# A nanobody against a helical face of a Dabb family protein

A tyrosine was the landmark of this site, the only aromatic ring on a mostly helical surface of small aliphatic residues, glutamates and lysines. The target was a Dabb family protein from Amedibacillus dolichus, possibly just one domain of it, and the binder was a nanobody.

Target sequence: MVKHVLFVKLKDNSPASCEAVKELFLSMKEHIDFIRELQVGIDYLHSERSYDVVLELVVDSPEDLERYQSNDYHVHKVKSYIHKVRSASATVDYIY

Starting nanobody: QVQLVESGGSLVQPGGSLRLSCAASGRSFIPLTDGWFRQAPGKEREFVAAINTIDDRTNYADSAKGRFTLSRDNTKNTVYLQMNSLKPDDTAVYYCAASTSLRLKRDVEYYDYWGQGTQVTVSS

All structures and changes in binding described here were computed from modelled interfaces, and none was measured. Numbering runs sequentially along each chain, without an antibody scheme. Replacements were always in the binder, and the residues they touched were the target's. Each mutant was made from, and compared with, the parent sequence, meaning the best design up to that point.

## The surface around Tyr81

The first mutant changed leucine 32 to phenylalanine in CDR1 and isoleucine 54 to methionine in CDR2. Leu32 had rested on the target's Ala20, Glu23 and Tyr81, and Ile54 on Leu24, Lys77 and Tyr81. The predicted consequence was much weaker binding, with no reliable placement of the nanobody. Both replacements kept the hydrophobic character, so shape may have mattered more than greasiness beside the tyrosine.

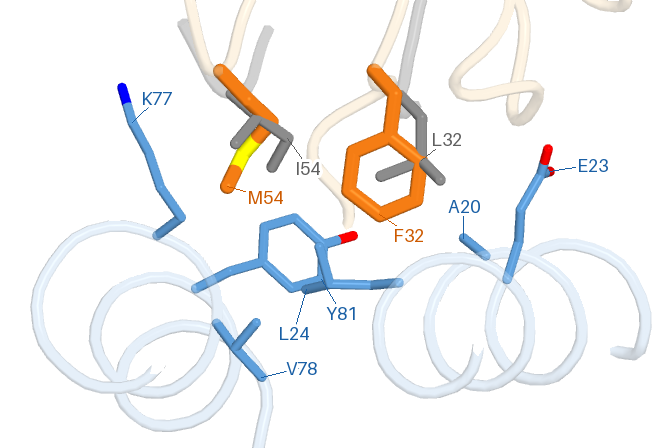
Leucine 32 to phenylalanine and isoleucine 54 to methionine near the target's Glu23, Leu24 and Tyr81, with old side chains gray, new ones orange and target residues blue. Dashes in these pictures mark polar contacts in a single prediction; some don't hold up in repeat predictions, and the text doesn't count them.

Leucine 32 to phenylalanine was next paired with tyrosine 113 to phenylalanine, at a CDR3 position that lay against Ala16. Computed against the parent sequence, the outcome was strongly negative for binding, again without a trustworthy complex. Position 113 lost only a hydroxyl, so the ring at 32, common to both mutants, was the likelier culprit.

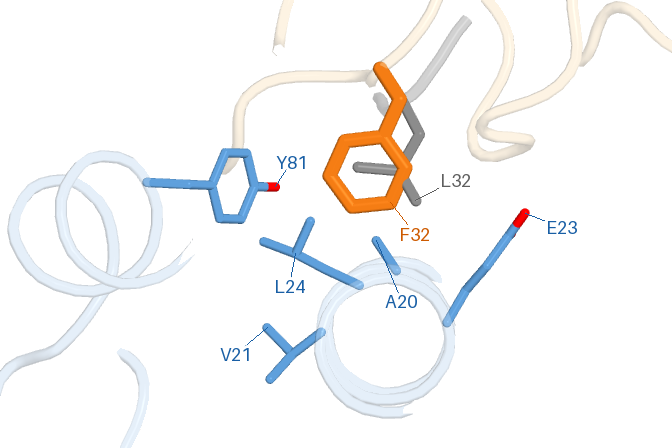
Leucine 32 to phenylalanine beside the target's Ala20, Glu23 and Tyr81.

## CDR1 and the neighbouring loops

Another mutant combined arginine 27 to glutamine with serine 101 to arginine. Arg27 had only grazed Asp12, and Ser101 had only grazed Glu23. From what the model said, the pair likely enhanced binding, and it became the parent sequence. Both new side chains still made only glancing contact, but backbone hydrogen bonds appeared from the binder's Phe29 to Asp12 and from its Leu102 to Glu23, while its Ser28 left Lys11. Placing a positive charge near the glutamates may have helped the loops settle, though the replacements were not tested apart.

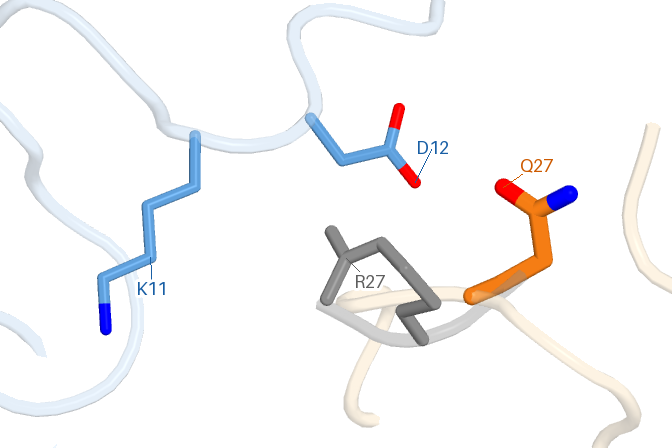
Arginine 27 to glutamine near the target's Lys11 and Asp12.

Then came phenylalanine 29 to tyrosine with isoleucine 30 to threonine. Besides its bond to Asp12, Phe29 had covered Ala16 and Ser17. Ile30 had packed against Tyr81, Lys84 and Val85, with a backbone hydrogen bond to Tyr81. Introduced into the binder, these replacements gave a severely compromised predicted affinity and no dependable pose. Each brought a hydroxyl into a hydrophobic contact, and burying one without a partner is usually costly.

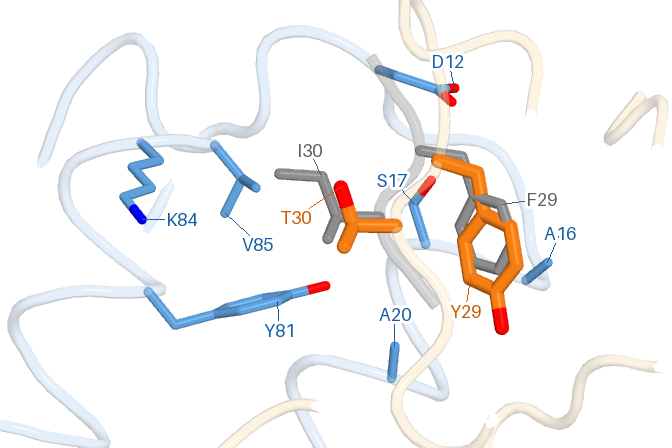
Phenylalanine 29 to tyrosine and isoleucine 30 to threonine among the target's Ala16, Ser17, Tyr81 and Val85.

Isoleucine 30 to valine, isoleucine 54 to serine and aspartate 55 to glycine were made together. The two isoleucines had both leaned on Tyr81, whereas Asp55 had just brushed Lys77. Applied to the parent sequence, the set was predicted to disfavor binding heavily, and no convincing complex emerged. Trimming both isoleucines presumably removed much of the hydrophobic cover over the tyrosine.

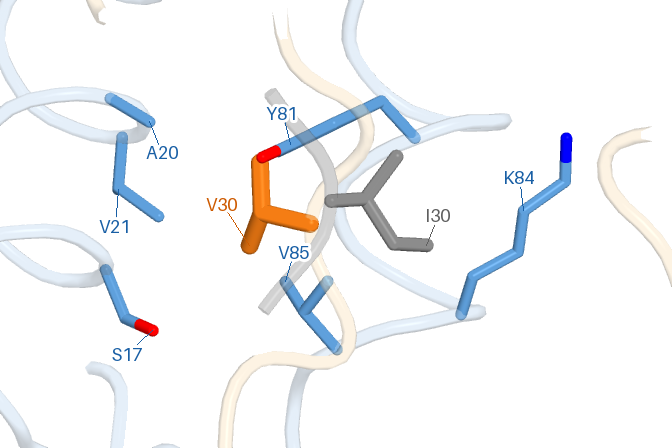
Isoleucine 30 to valine, laid onto the earlier design's pose, near the target's Tyr81, Lys84 and Val85.

## CDR3, the glutamate-bearing helix and the flanking contacts

The binder was next changed by threonine 100 to proline and aspartate 112 to tryptophan. Thr100 had sat on Ala16, Glu19 and Ala20, while Asp112 had no lasting contact. What followed was a predicted enhancement of binding, and this mutant became the parent sequence. Pro100 kept the threonine's partners, and Trp112 spread over Pro15, Ala16 and Glu19. The binder's Arg101 now formed a salt bridge with Glu19 and packed against Glu23, although Phe29 lost its bond to Asp12. The indole plausibly added buried surface while removing a negative charge near Glu19, and proline may have stiffened the loop; their shares could not be separated.

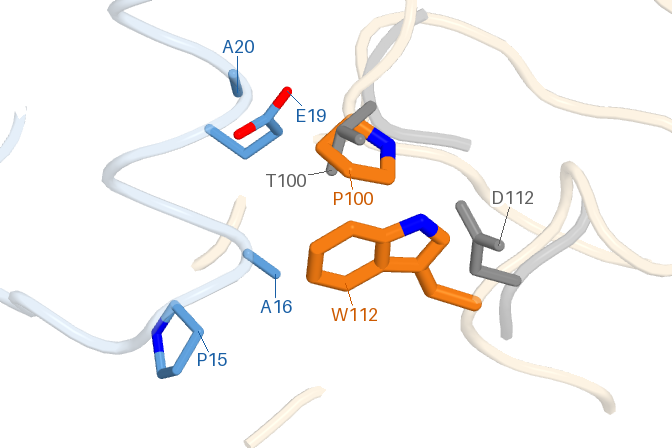
Threonine 100 to proline and aspartate 112 to tryptophan against the target's Pro15, Ala16, Glu19 and Ala20.

The following mutant carried serine 28 to aspartate, isoleucine 54 to arginine and proline 100 to arginine. Ser28 had skimmed Asp12, Ile54 had by now added a backbone hydrogen bond to Lys77 to its packing, and Pro100 had lain on Ala16, Glu19 and Ala20. The consequence, as modelled, was greatly weakened binding with no settled pose. Long, charged arginines probably suited neither compact contact, and the aspartate may have been repelled by Asp12.

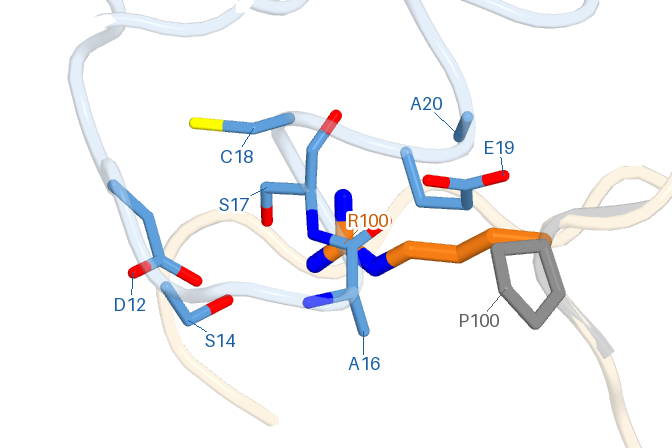
Proline 100 to arginine, laid onto the earlier design's pose, over the target's Ala16, Glu19 and Ala20.

Serine 28 to glycine was then combined with aspartate 55 to serine. Ser28 had scarcely reached Asp12, and Asp55 no longer had a steady partner. Computed against the parent sequence, the outcome was flat for binding, and the parent was kept. Gly28 brushed Asp12 and Ser17, and Ser55 made no stable contact, as one would expect of positions on the rim.

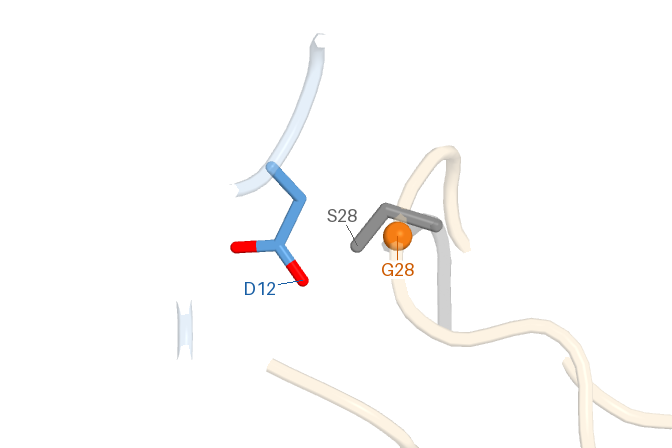
Serine 28 to glycine beside the target's Asp12.

Leucine 32 to tryptophan, proline 100 to aspartate and arginine 101 to histidine came next. Leu32 and Pro100 had both touched Ala20, and Arg101 was by then salt-bridged to both Glu19 and Glu23. According to the model, the combination likely diminished binding sharply, leaving no credible arrangement of the chains. The indole may not have fitted, the aspartate would have faced Glu19, and a mostly neutral histidine could hardly have kept the salt bridges.

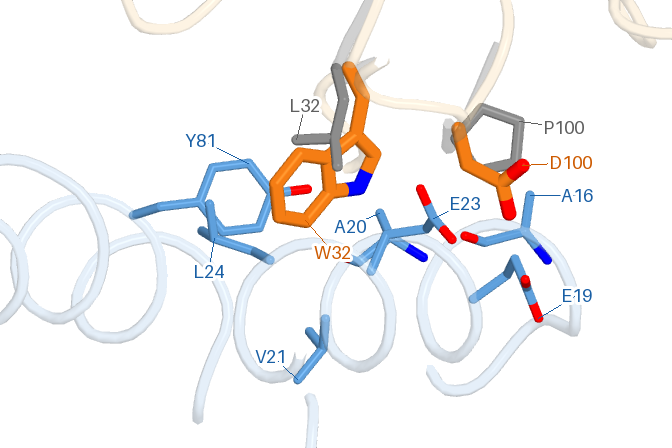
Proline 100 to aspartate and leucine 32 to tryptophan, laid onto the earlier design's pose, near the target's Glu19, Ala20, Glu23 and Tyr81.

Serine 28 to glycine returned alongside arginine 101 to serine, altering the light touch on Asp12 and the residue that bridged the glutamates. Introduced into the binder, they gave a predicted affinity that was essentially conserved, and the parent sequence stayed. Gly28 grazed Asp12, Ser17 and Val85, while Ser101 merely skimmed Glu23. The salt bridges thus seemed dispensable here, perhaps because exposed ion pairs gain little over being solvated.

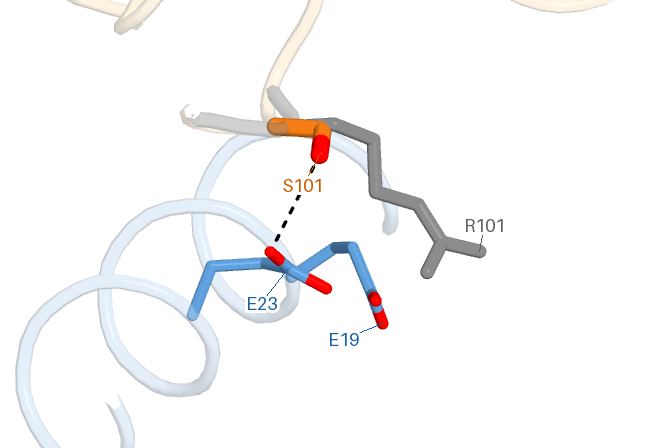
Arginine 101 to serine facing the target's Glu19 and Glu23.

The next replacements were leucine 32 to valine, proline 100 to glycine and leucine 102 to alanine. Leu102 had packed on Glu23 and Leu24, just along the helix from where the other two met Ala20. Applied to the parent sequence, they strongly disfavored binding in the calculation, and no reliable pose was found. All three shrank a side chain, probably leaving gaps along the helix, and glycine may also have loosened CDR3.

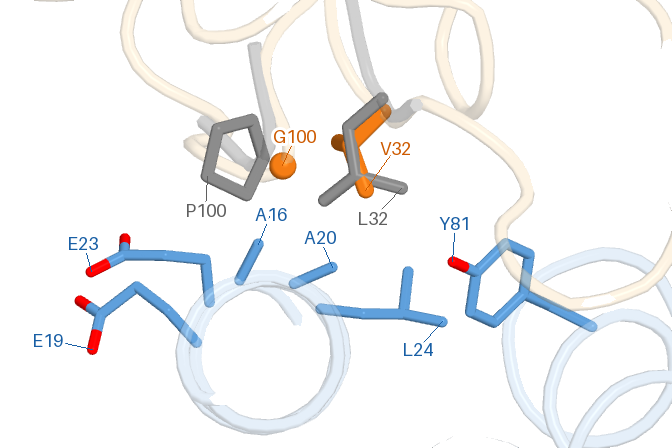
Proline 100 to glycine and leucine 32 to valine near the target's Ala16, Ala20, Glu23 and Tyr81.

The binder was then changed by leucine 32 to valine and proline 100 to leucine, again at the two residues sharing Ala20. What followed was a large predicted impairment, with no well-defined complex. Keeping Leu102 and putting a larger hydrophobic residue at 100 was not enough. Valine may have been too short to reach its partners, or leucine too bulky to sit over the alanines.

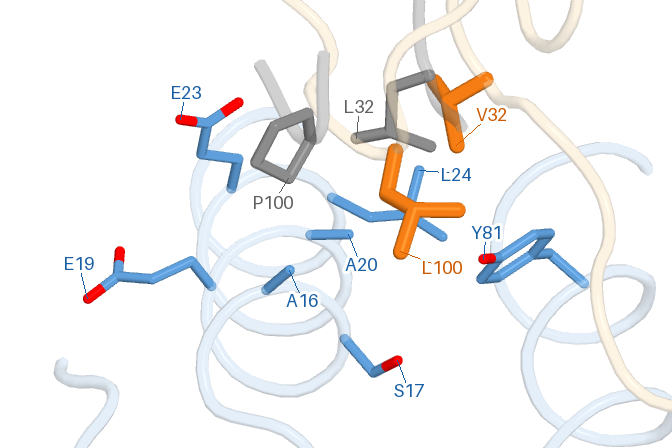
Proline 100 to leucine and leucine 32 to valine along the target's Ala16, Glu19, Ala20 and Glu23.

## The centre and rim of the site

Leucine 32 to proline was paired with isoleucine 54 to tryptophan, at residues that had both packed on Tyr81. The expected consequence was far weaker binding, and the model could not place the nanobody with assurance. Proline could have distorted CDR1, and an indole could have crowded the space by Leu24 and Lys77.

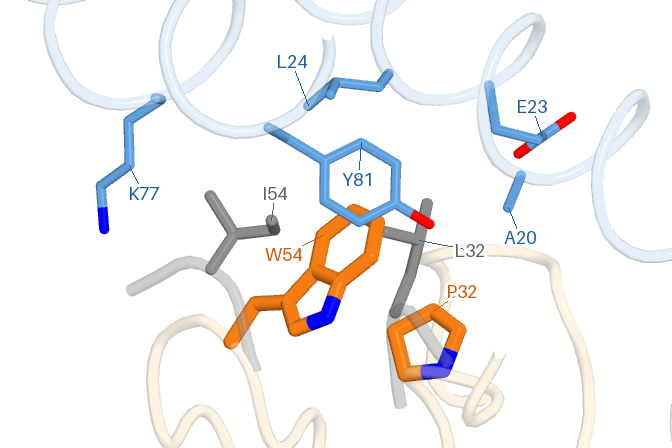
Isoleucine 54 to tryptophan and leucine 32 to proline around the target's Leu24, Lys77 and Tyr81.

Serine 28 to glycine was tried with lysine 105 to tyrosine and aspartate 107 to serine. Ser28 had only brushed Asp12, and neither CDR3 residue had a persistent contact. Computed against the parent sequence, the outcome was positive for binding, and this mutant became the new parent. Gly28 grazed Asp12 and Ser17, while Tyr105 and Ser107 made no steady contact. The binder's Pro100 even lost its packing on Ala16, as did Arg101 on Glu23, so the contacts did not explain the gain. Since the glycine had appeared in two neutral mutants, an indirect effect on CDR3 was one possibility.

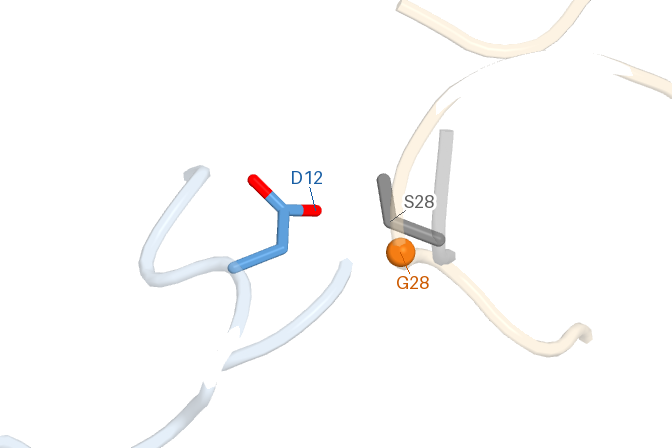
Serine 28 to glycine next to the target's Asp12.

Phenylalanine 29 to glycine, proline 100 to glutamine and tryptophan 112 to valine followed. Phe29 had covered Ala16 and Ser17 and regained its backbone bond to Asp12, Pro100 had rested on Glu19 and Ala20, and Trp112 on Pro15, Ala16 and Glu19. By the model's account, these replacements likely diminished binding a great deal. Gly29 kept only the backbone bond, Gln100 touched Ala16 and Ala20, and Val112 had no steady contact. Elsewhere in the binder, Leu32 left Glu23, Tyr113 left Ala16, and Arg101 lost its bridge to Glu19. Removing both rings probably uncovered the start of the helix and loosened the neighbouring contacts.

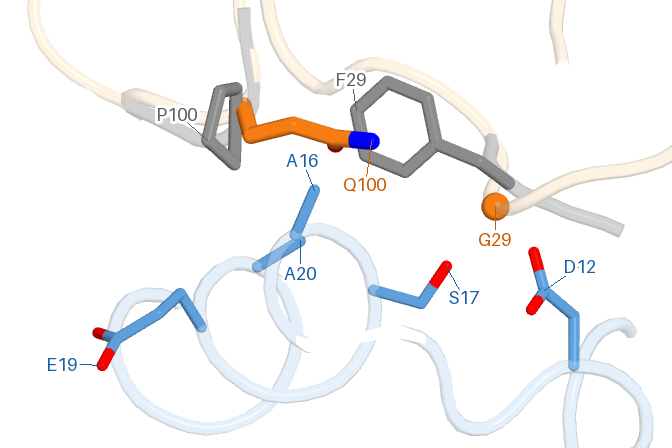
Proline 100 to glutamine and phenylalanine 29 to glycine near the target's Asp12, Ala16, Ser17 and Ala20.

Phenylalanine 29 to tyrosine was also combined with leucine 32 to tryptophan, altering the packing on Ala16 and Ser17 and on Ala20, Glu23 and Tyr81. Introduced into the binder, they left the predicted affinity badly compromised, with no trustworthy pose. Each had appeared in an earlier poor mutant, and either may have been too large for its close-fitting contact.

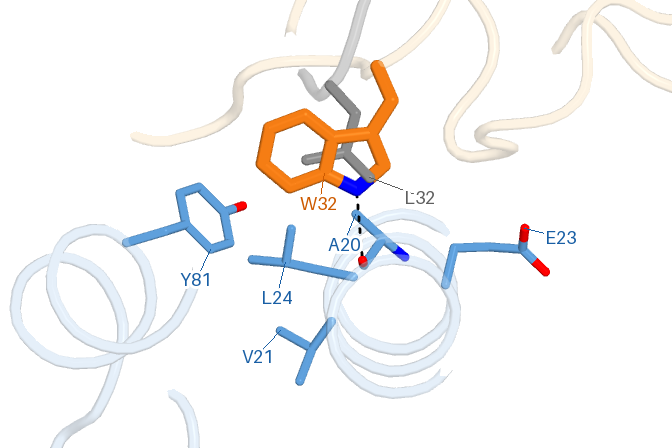
Leucine 32 to tryptophan beside the target's Ala20, Glu23, Leu24 and Tyr81.

## The interface as a whole

The best design carried arginine 27 to glutamine, serine 28 to glycine, threonine 100 to proline, serine 101 to arginine, lysine 105 to tyrosine, aspartate 107 to serine and aspartate 112 to tryptophan. It was predicted to bind far better than the starting nanobody, though its interface was modelled with only moderate confidence.

Final nanobody: QVQLVESGGSLVQPGGSLRLSCAASGQGFIPLTDGWFRQAPGKEREFVAAINTIDDRTNYADSAKGRFTLSRDNTKNTVYLQMNSLKPDDTAVYYCAASPRLRLYRSVEYYWYWGQGTQVTVSS

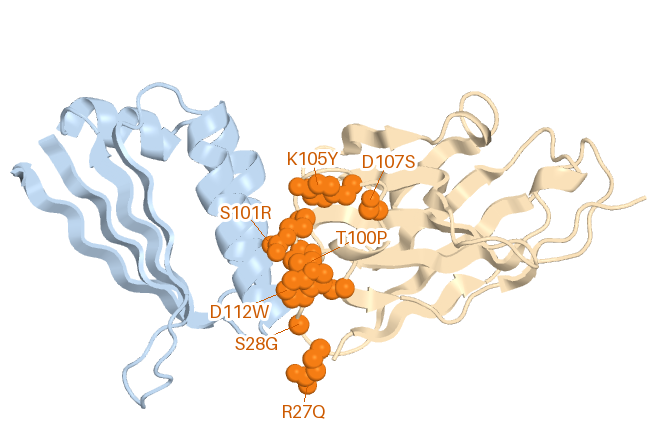
The whole final complex, with the target pale blue, the binder pale orange and the side chains that differ from the start as orange spheres.

The predictions favored a binder that surrounded the target's Tyr81 with medium-sized, branched aliphatic side chains: Ile30, Leu32 and Ile54. Every mutant that altered one of them fared much worse, although each carried more than one replacement. On the helix beginning at the target's Pro15, they favored aromatic cover from the binder's Phe29, Trp112 and Tyr113, a compact residue such as proline at 100, and Leu102 against Glu23 and Leu24. Backbone hydrogen bonds to the target's Asp12, Glu23, Lys77 and Tyr81 completed the fit.

Arginine at binder position 101 complemented the glutamates but appeared optional, and peripheral positions 27, 28, 55, 105 and 107 accepted change. What the predictions argued against was resizing the aliphatic residues around Tyr81, putting hydroxyls or charges into the hydrophobic contacts, and stripping the rings from around Ala16.